Interviewer: The surface this nanobody covers, on an RNA-binding S4 domain-containing protein from Bacteroidota, spans short helices, neighbouring strands and loops, and an aromatic C-terminal tail.

The target is: MAEGVRIDKWLWAVRIFKTRSQATEACKKGHVTIGDSVIKASREVHVGEIVKVRKSPITKSFKVLALTGKRMGAKLVTDFAEDVTPPEEIELLEMQKNMRWSVREKGTGRPTKKDRRDLDDFFEW

The starting nanobody is: QLQLVESGGGLVQAGGSMRLSCAASRNVANYIIGWHRQAPGKQRELVAKIYGRLTGYADSVKGRFTISRDNTKNTVYLQMNSLKVEDTAVYYCAAKTLWTGTQYWGQGTQVTVSS

In silico complex, binder last:
């Protein structure tokens, strides 16, 4: 497609969202920004832009490498987007998990099973 | 798509050292990179992983192996010291992101430790 691609379609096409509707809703909720601006689902995305997407518990950042209006296979998405999320956000979460476990050993509360599973899933094969 | 190529394997005597390299075709700063190995007749196992500054090691290699990265070269290394015959395996580099969870694997490099 030589013409522009809507941001909600592109986000779905590169698998940042599972469905087109989820991408559109994220835009409506103000979870998608370029620069400091919340952008509408209909805004066209351009090569070189950095799209920030709030996906709890972090905000992910993606550089647009190429445009596509078709949903790409999971292995191919790296041709269209680059994940430029600072690793420090996830590093901080993992360090806080370790700090909580150290405090837990001194008799404070323990982290939930959900917190452990979410972090362990990210770092496991 | 992202491609990974391992190098640096070969034959080494027990007690020796060897460094493996994993060259990525794209920036992998925000990927979890793991070195895995598969010995004959065994299941593939993770031996070392790196994300940002965080590293982890299997108990069997802790203190002997060090994973590191050079993001300017899109390369991840595995320094293997005090090698044992049981370290003999095909070593694979693997990568994934939280974005899709898709795993990318290299073709592997053989490490043979002789007594």
């Amino acid at each position: 497609m030589a013409e522009g691609v809507r941001i909600d379609k592109w986000l779905w096409a590169v698998r940042i969202f599972k469905t087109r509707s989820q991408a559109t809703e994220a835009c409506k909720k103000g979870h998608v920004t370029i620069g400091d601006s919340v952008i509408k689902a209909s805004r066209e995305v351009h090569v070189g832009e950095i799209v920030k997407v709030r996906k709890s518990p972090i905000t992910k950042s993606f550089k647009v490498l190429a445009l596509t209006g078709k949903r790409m296979g999971a292995k191919l998405v790296t041709d269209f987007a680059e994940d430029v999320t600072p690793p420090e956000e996830i590093e901080l979460l993992e360090m806080q998990k370790n700090m909580r476990w150290s405090v837990r050993e001194k008799g404070t509360g323990r982290p939930t099973k959900k917190d452990r599973r979410d972090l362990d899933d990210f770092f496991e094969w | 798509q992202l491609q990974l190529v391992e190098s640096g394997g070969g034959l080494v005597q027990a007690g020796g050292s060897m460094r493996l390299s994993c060259a990525a075709s794209r920036n992998v700063a925000n990927y979890i990179i793991g070195w895995h190995r598969q010995a004959p007749g065994k299941q593939r196992e993770l031996v070392a992983k790196i994300y940002g500054r965080l590293t982890g090691y299997a108990d069997s290699v802790k203190g002997r192996f060090t994973i590191s990265r050079d993001n300017t070269k899109n390369t991840v290394y595995l320094q293997m010291n005090s090698l044992k015959v049981e370290d003999t395996a095909v070593y694979y580099c693997a990568a994934k992101t939280l974005w899709t969870g898709t795993q990318y694997w290299g073709q592997g490099t053989q490490v043979t430790v002789s007594s």

Designer: Every structure and binding outcome here is predicted, and none is measured. Numbering is sequential along each chain, not by an antibody scheme, and mutations are always in the binder.

Interviewer: Predict the consequence of p.Thr102Trp for target engagement.

Designer: Thr102, in CDR3, rests against target Ala74 and Lys75. Predicted engagement is far weaker. No reliable pose emerges, perhaps because the bulky indole cannot fit there.

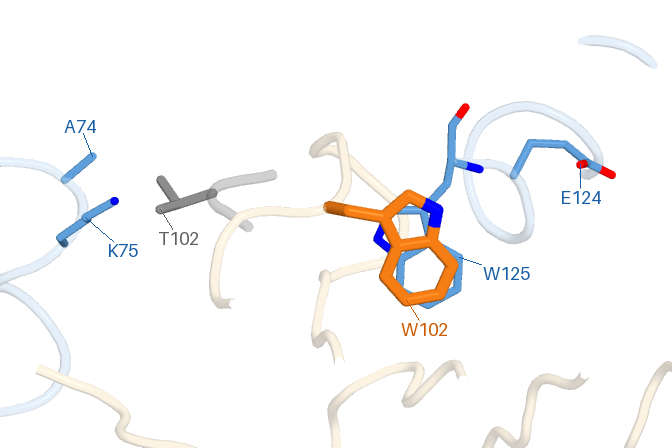
p.Thr102Trp laid onto the earlier pose, with the old side chain gray, the new one orange, and target Ala74, Lys75, Glu124 and Trp125 blue. Only one of the repeated predictions is pictured each time, with dashes for its possible hydrogen bonds; the text goes by what most predictions agree on, which may be fewer bonds.

Interviewer: Tell me whether p.Ala94Phe with p.Tyr104Glu gains or loses affinity.

Designer: In CDR3, Ala94 touches target Trp125, while Tyr104 lies against target Lys75 and hydrogen-bonds to its backbone. Predicted affinity is about unchanged, so neither is kept. Glu104 retains the contact without the bond, and Phe94 finds no stable partner. New contacts elsewhere may compensate.

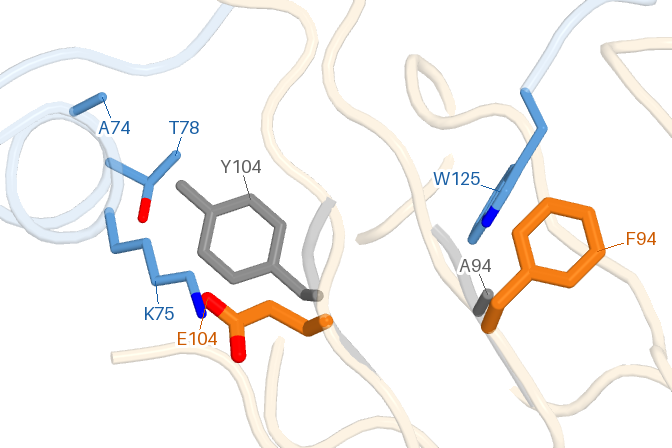
p.Ala94Phe and p.Tyr104Glu with target Lys75, Thr78 and Trp125.

Interviewer: Assess whether p.Arg26Thr with p.Gly52Glu is likely to gain or lose affinity.

Designer: Arg26, in CDR1, touches target Thr78 and forms a salt bridge with Asp79. Gly52, in CDR2, grazes target Pro87 and Glu91. A large loss is predicted. Thr26 disengages, and Glu52 meets Pro87. The missing salt bridge or the added acid near Glu91 could be responsible.

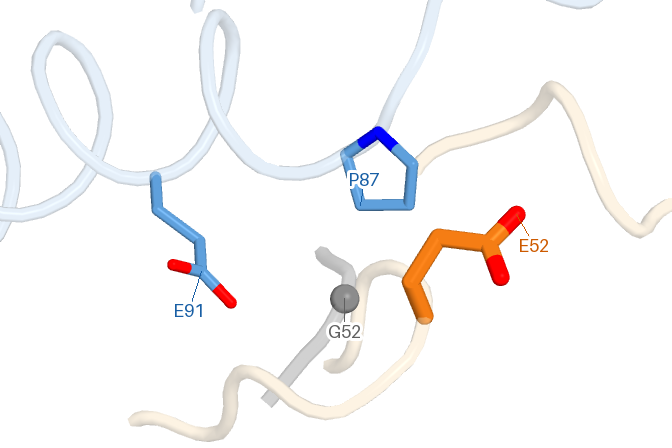
p.Gly52Glu with target Pro87 and Glu91.

Interviewer: I only have budget for variants that improve binding. Does p.Asn30Asp qualify?

Designer: Asn30, in CDR1, hydrogen-bonds to target Asp83 and the Thr85 backbone. It doesn't qualify; predicted binding falls sharply. The pose becomes uncertain, plausibly because aspartate removes a hydrogen-bond donor and puts negative charge beside Asp83.

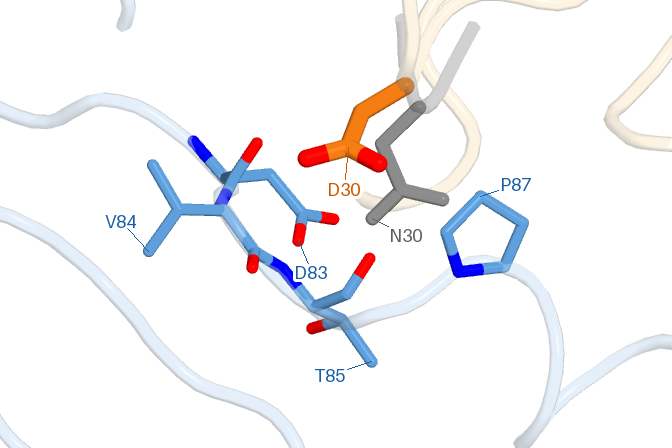
p.Asn30Asp with target Asp83, Val84 and Thr85.

Interviewer: Explain whether p.Gln103Asp with p.Tyr104Phe gains or loses affinity against the working design, still the starting sequence.

Designer: In CDR3, Gln103 touches target Trp125, and Tyr104 has its contact and backbone bond with target Lys75. The pair gains predicted affinity and joins the working design. Asp103 adds a hydrogen bond to Trp125, while Phe104 stays against Lys75 without bonding. The new bond may secure the tail, but neither mutation is tested alone.

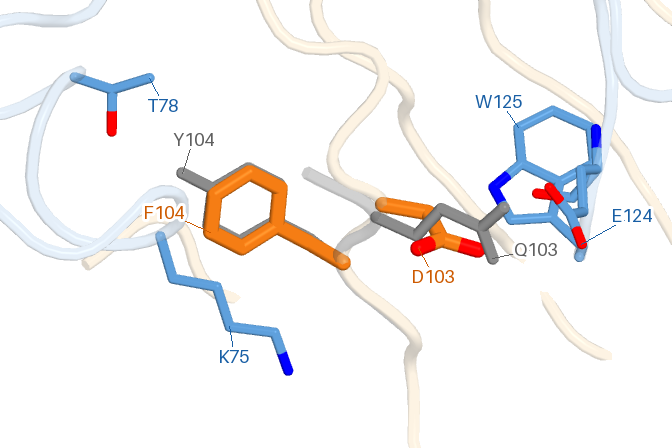
p.Gln103Asp and p.Tyr104Phe, the old binder laid onto the new pose, with target Lys75 and Trp125.

Interviewer: Does adding p.Tyr31Asn and p.Ile32Leu make a stronger binder?

Designer: In CDR1, Tyr31 brushes target Thr78, and Ile32 contacts target Phe123. No, predicted binding is equivalent, and both are dropped. Asn31 skims target Phe122, while Leu32 reaches Phe122, Phe123 and Trp125. The contacts don't explain why this broader packing brings no gain.

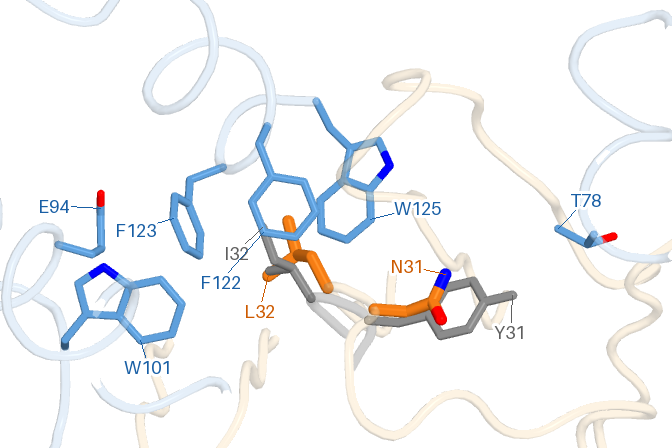
p.Tyr31Asn and p.Ile32Leu with target Thr78, Phe122, Phe123 and Trp125.

Interviewer: Predict what p.Thr102Val does to engagement.

Designer: Thr102 still sits against target Ala74 and Lys75. No real change is expected, so threonine stays. The similarly sized valine keeps both contacts, suggesting that the hydroxyl contributes little.

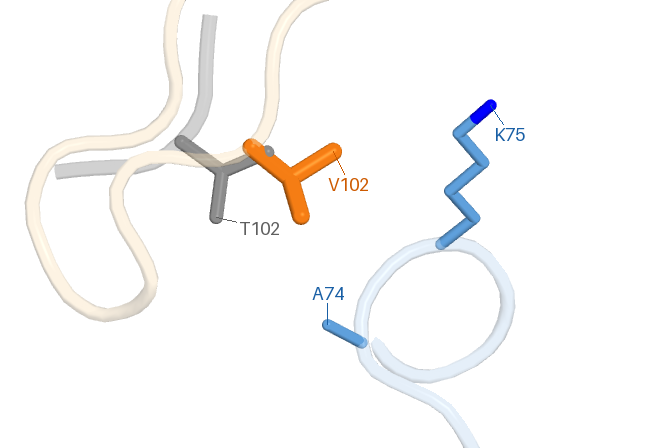
p.Thr102Val with target Ala74 and Lys75.

Interviewer: Tell me whether p.Leu54His with p.Asp103Glu gains or loses affinity.

Designer: Leu54, in CDR2, lies along target Glu91 and Glu94 on a helix, and Asp103 bonds to target Trp125. The pair loses predicted affinity. Glu103 preserves the bond, but His54 no longer reaches Glu94. Poorer helix packing is a possible cause, though this step cannot separate the mutations.

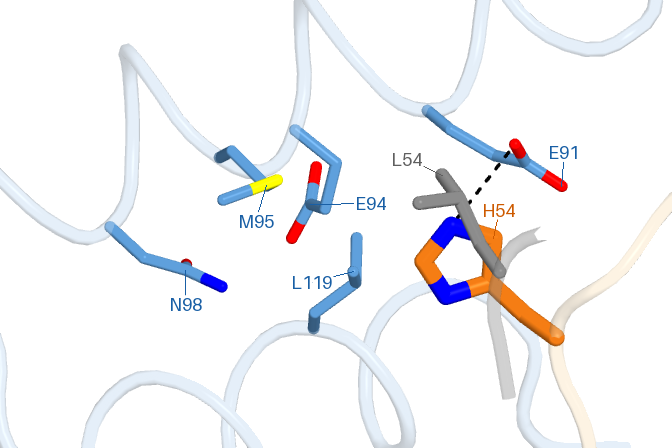
p.Leu54His with target Glu91, Glu94 and Leu119.

Interviewer: Assess the likely effect of p.Asn30Phe on affinity.

Designer: Asn30 now touches target Asp83 and bonds to its backbone. Affinity is predicted to fall. Phe30 spreads across target Asp83, Val84, Thr85 and Pro87, but its ring cannot supply that hydrogen bond, and extra surface seems a poor substitute.

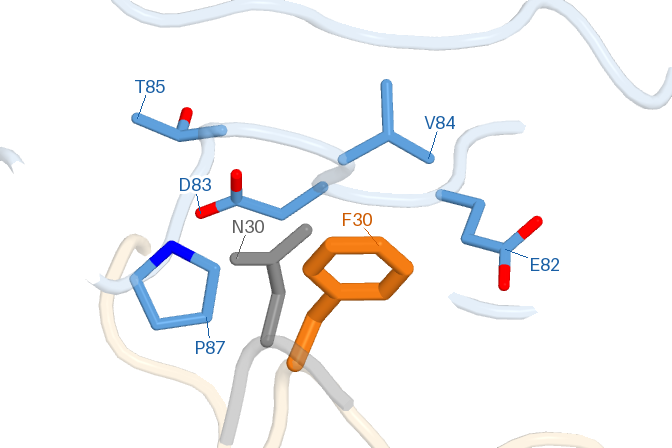
p.Asn30Phe with target Asp83, Val84, Thr85 and Pro87.

Interviewer: Does p.Asp103Glu alone earn a place in my budget?

Designer: Asp103 both touches and hydrogen-bonds to target Trp125. It doesn't; computed binding is flat. Glu103 makes the same contacts, so either acid apparently serves. That points to histidine 54 as the likely cause of the earlier pair's loss.

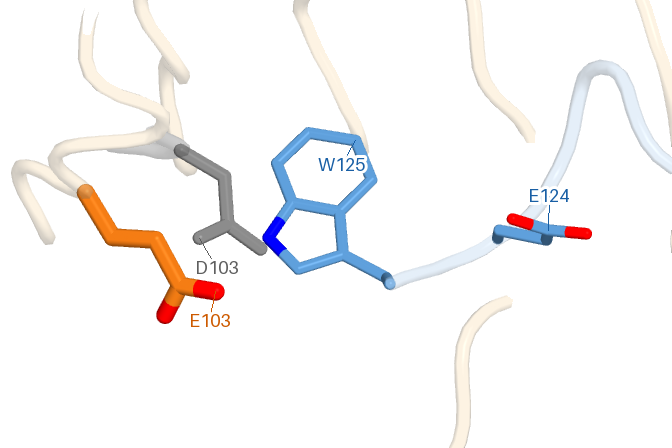
p.Asp103Glu with target Glu124 and Trp125.

Interviewer: Explain how p.Thr102Ala compares in affinity with the working design.

Designer: Thr102 contacts target Ala74 and Lys75. The variant gains predicted affinity and becomes the working design. Ala102 keeps both contacts, binder Thr100 now touches Ala74 and bonds to its backbone, and binder Phe104 reaches target Thr78. A smaller side chain probably lets CDR3 settle closer, consistent with the valine and tryptophan results.

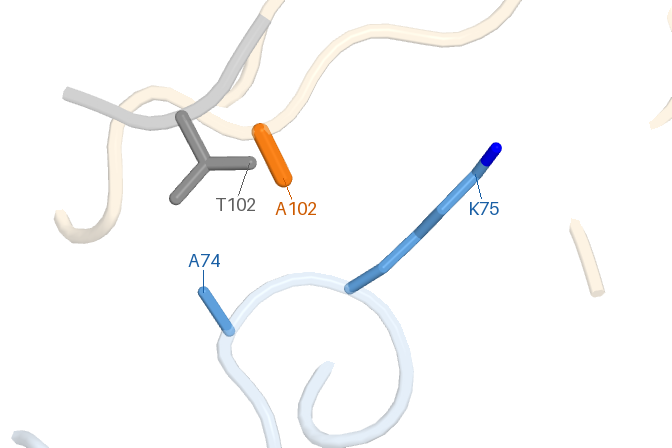
p.Thr102Ala with target Ala74 and Lys75.

Interviewer: Is that design a stronger binder with p.Ile32Leu alone?

Designer: Ile32 now nestles against target Phe123 and Trp125. No, it is modelled as equivalent, so isoleucine stays. Leucine meets the same rings, suggesting that either aliphatic shape fits.

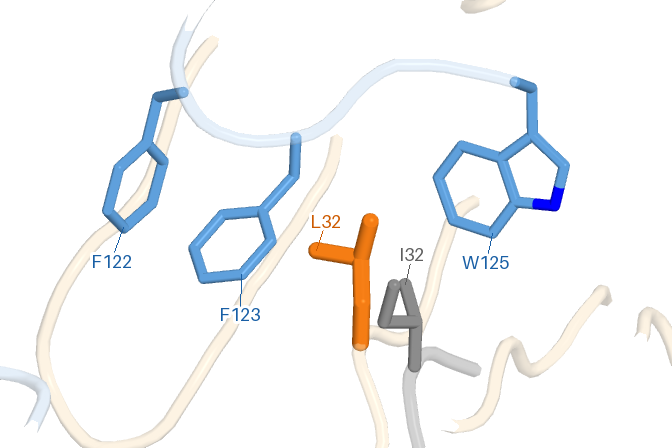
p.Ile32Leu with target Phe122, Phe123 and Trp125.

Interviewer: Predict the consequence of p.Ala29Arg.

Designer: Ala29, in CDR1, only just reaches target Pro87. Engagement is predicted to hold steady, and alanine stays. Arg29 leans more fully on Pro87 but finds no salt bridge, which may be why it adds little.

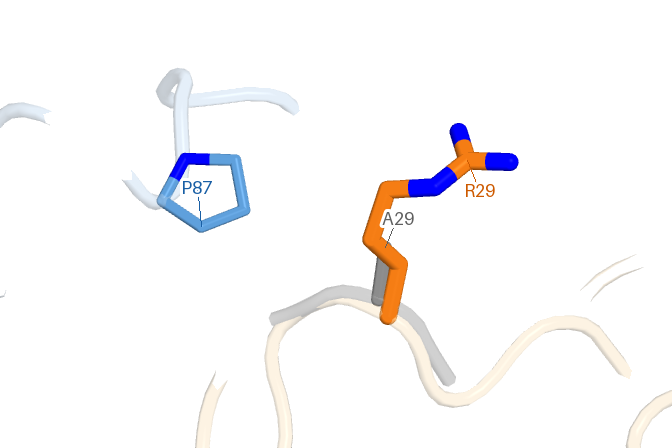
p.Ala29Arg with target Pro87.

Interviewer: Tell me whether p.Trp99Ser gains or loses affinity.

Designer: Trp99, in CDR3, bonds to the backbone of target Val14 and lodges among Ile16, Phe62, Val77, Thr78, Ala81 and Asp83. Predicted affinity drops greatly. Ser99 makes no lasting contact, presumably being too small and polar for this largely hydrophobic pocket.

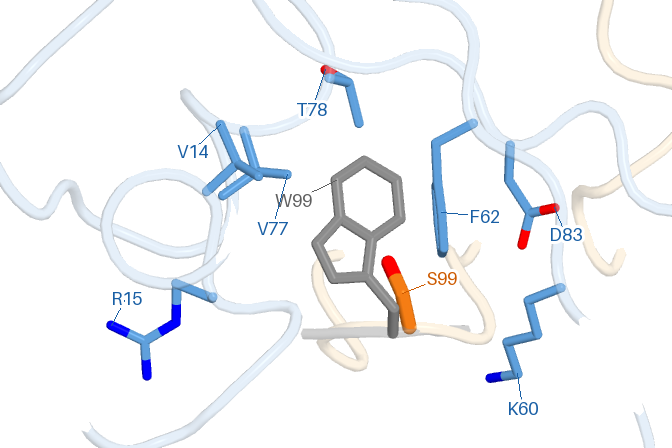
p.Trp99Ser with target Val14, Phe62, Val77 and Thr78.

Interviewer: Assess whether p.Asn30Lys with p.Lys49Leu is likely to gain or lose affinity.

Designer: Asn30 bonds to the target backbone at Asp83 and Thr85, and Lys49, in CDR2, does so at Phe123. A large loss is expected. No dependable pose remains. Both mutations could disrupt backbone bonds, so the blame cannot be apportioned.

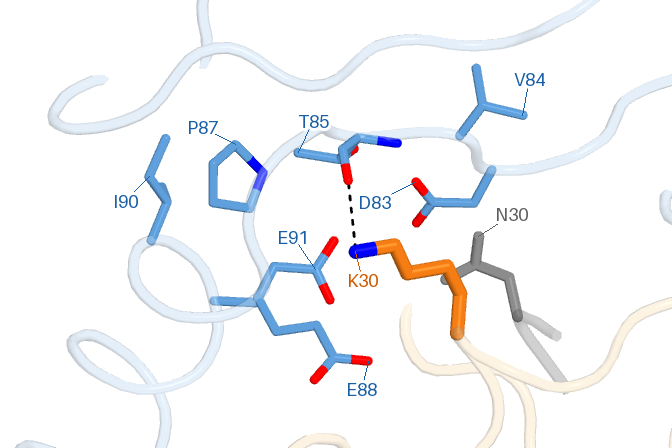
p.Asn30Lys with target Asp83, Thr85 and Pro87.

Interviewer: Does p.Gly56Ser qualify for my budget?

Designer: Gly56, in CDR2, has no consistent contact with the target. It doesn't qualify; predicted binding is flat. Ser56 finds no partner either, so the position probably lies outside the interface.

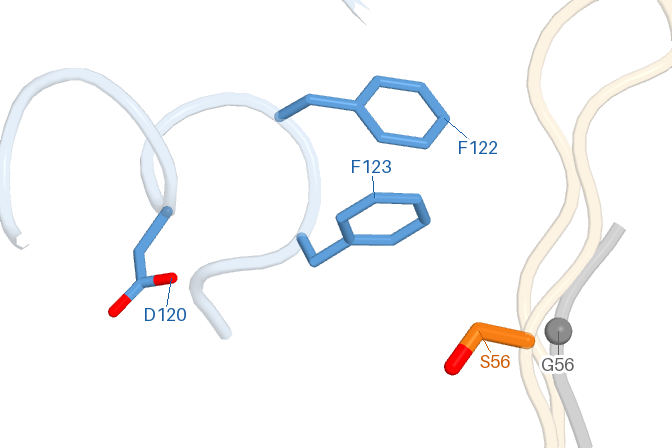
p.Gly56Ser with target Asp120, Phe122 and Phe123.

Interviewer: Which design comes out best overall?

Designer: The one carrying p.Thr102Ala, p.Gln103Asp and p.Tyr104Phe. Its predicted binding is far better than the starting nanobody's, and its interface is modelled with confidence.

Its sequence is: QLQLVESGGGLVQAGGSMRLSCAASRNVANYIIGWHRQAPGKQRELVAKIYGRLTGYADSVKGRFTISRDNTKNTVYLQMNSLKVEDTAVYYCAAKTLWTGADFWGQGTQVTVSS

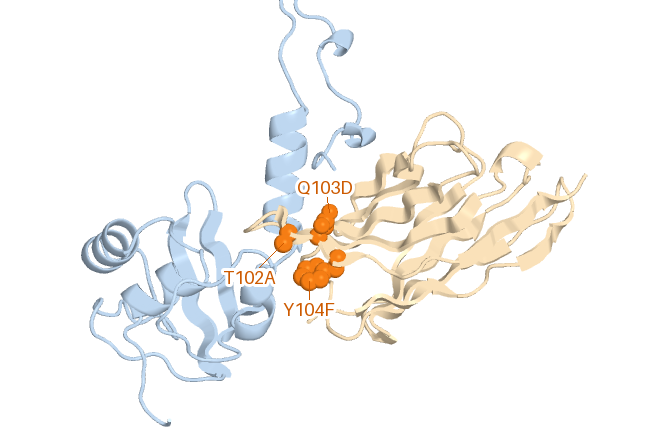
The whole final complex, target pale blue and binder pale orange, with side chains that differ from the start as orange spheres.

Interviewer: What does this target want from a binder?

Designer: The predictions favor tryptophan at binder position 99 to fill the pocket around target Phe62 and Val77, and asparagine at 30 to bond with the backbone of target Asp83 and Thr85. Further along CDR3, they favor small alanine at 102 beside target Ala74, and an acid at 103 bonding to target Trp125, paired with phenylalanine at 104. Isoleucine or leucine at 32 suits the target's aromatic tail, and leucine at 54 appears to suit the helix bearing target Glu91.

They argue against great bulk at binder position 102, serine at 99, and aspartate or phenylalanine at 30. Keeping binder Arg26, Lys49 and Gly52, and avoiding lysine at 30, also looks prudent, although that evidence comes only from paired mutations.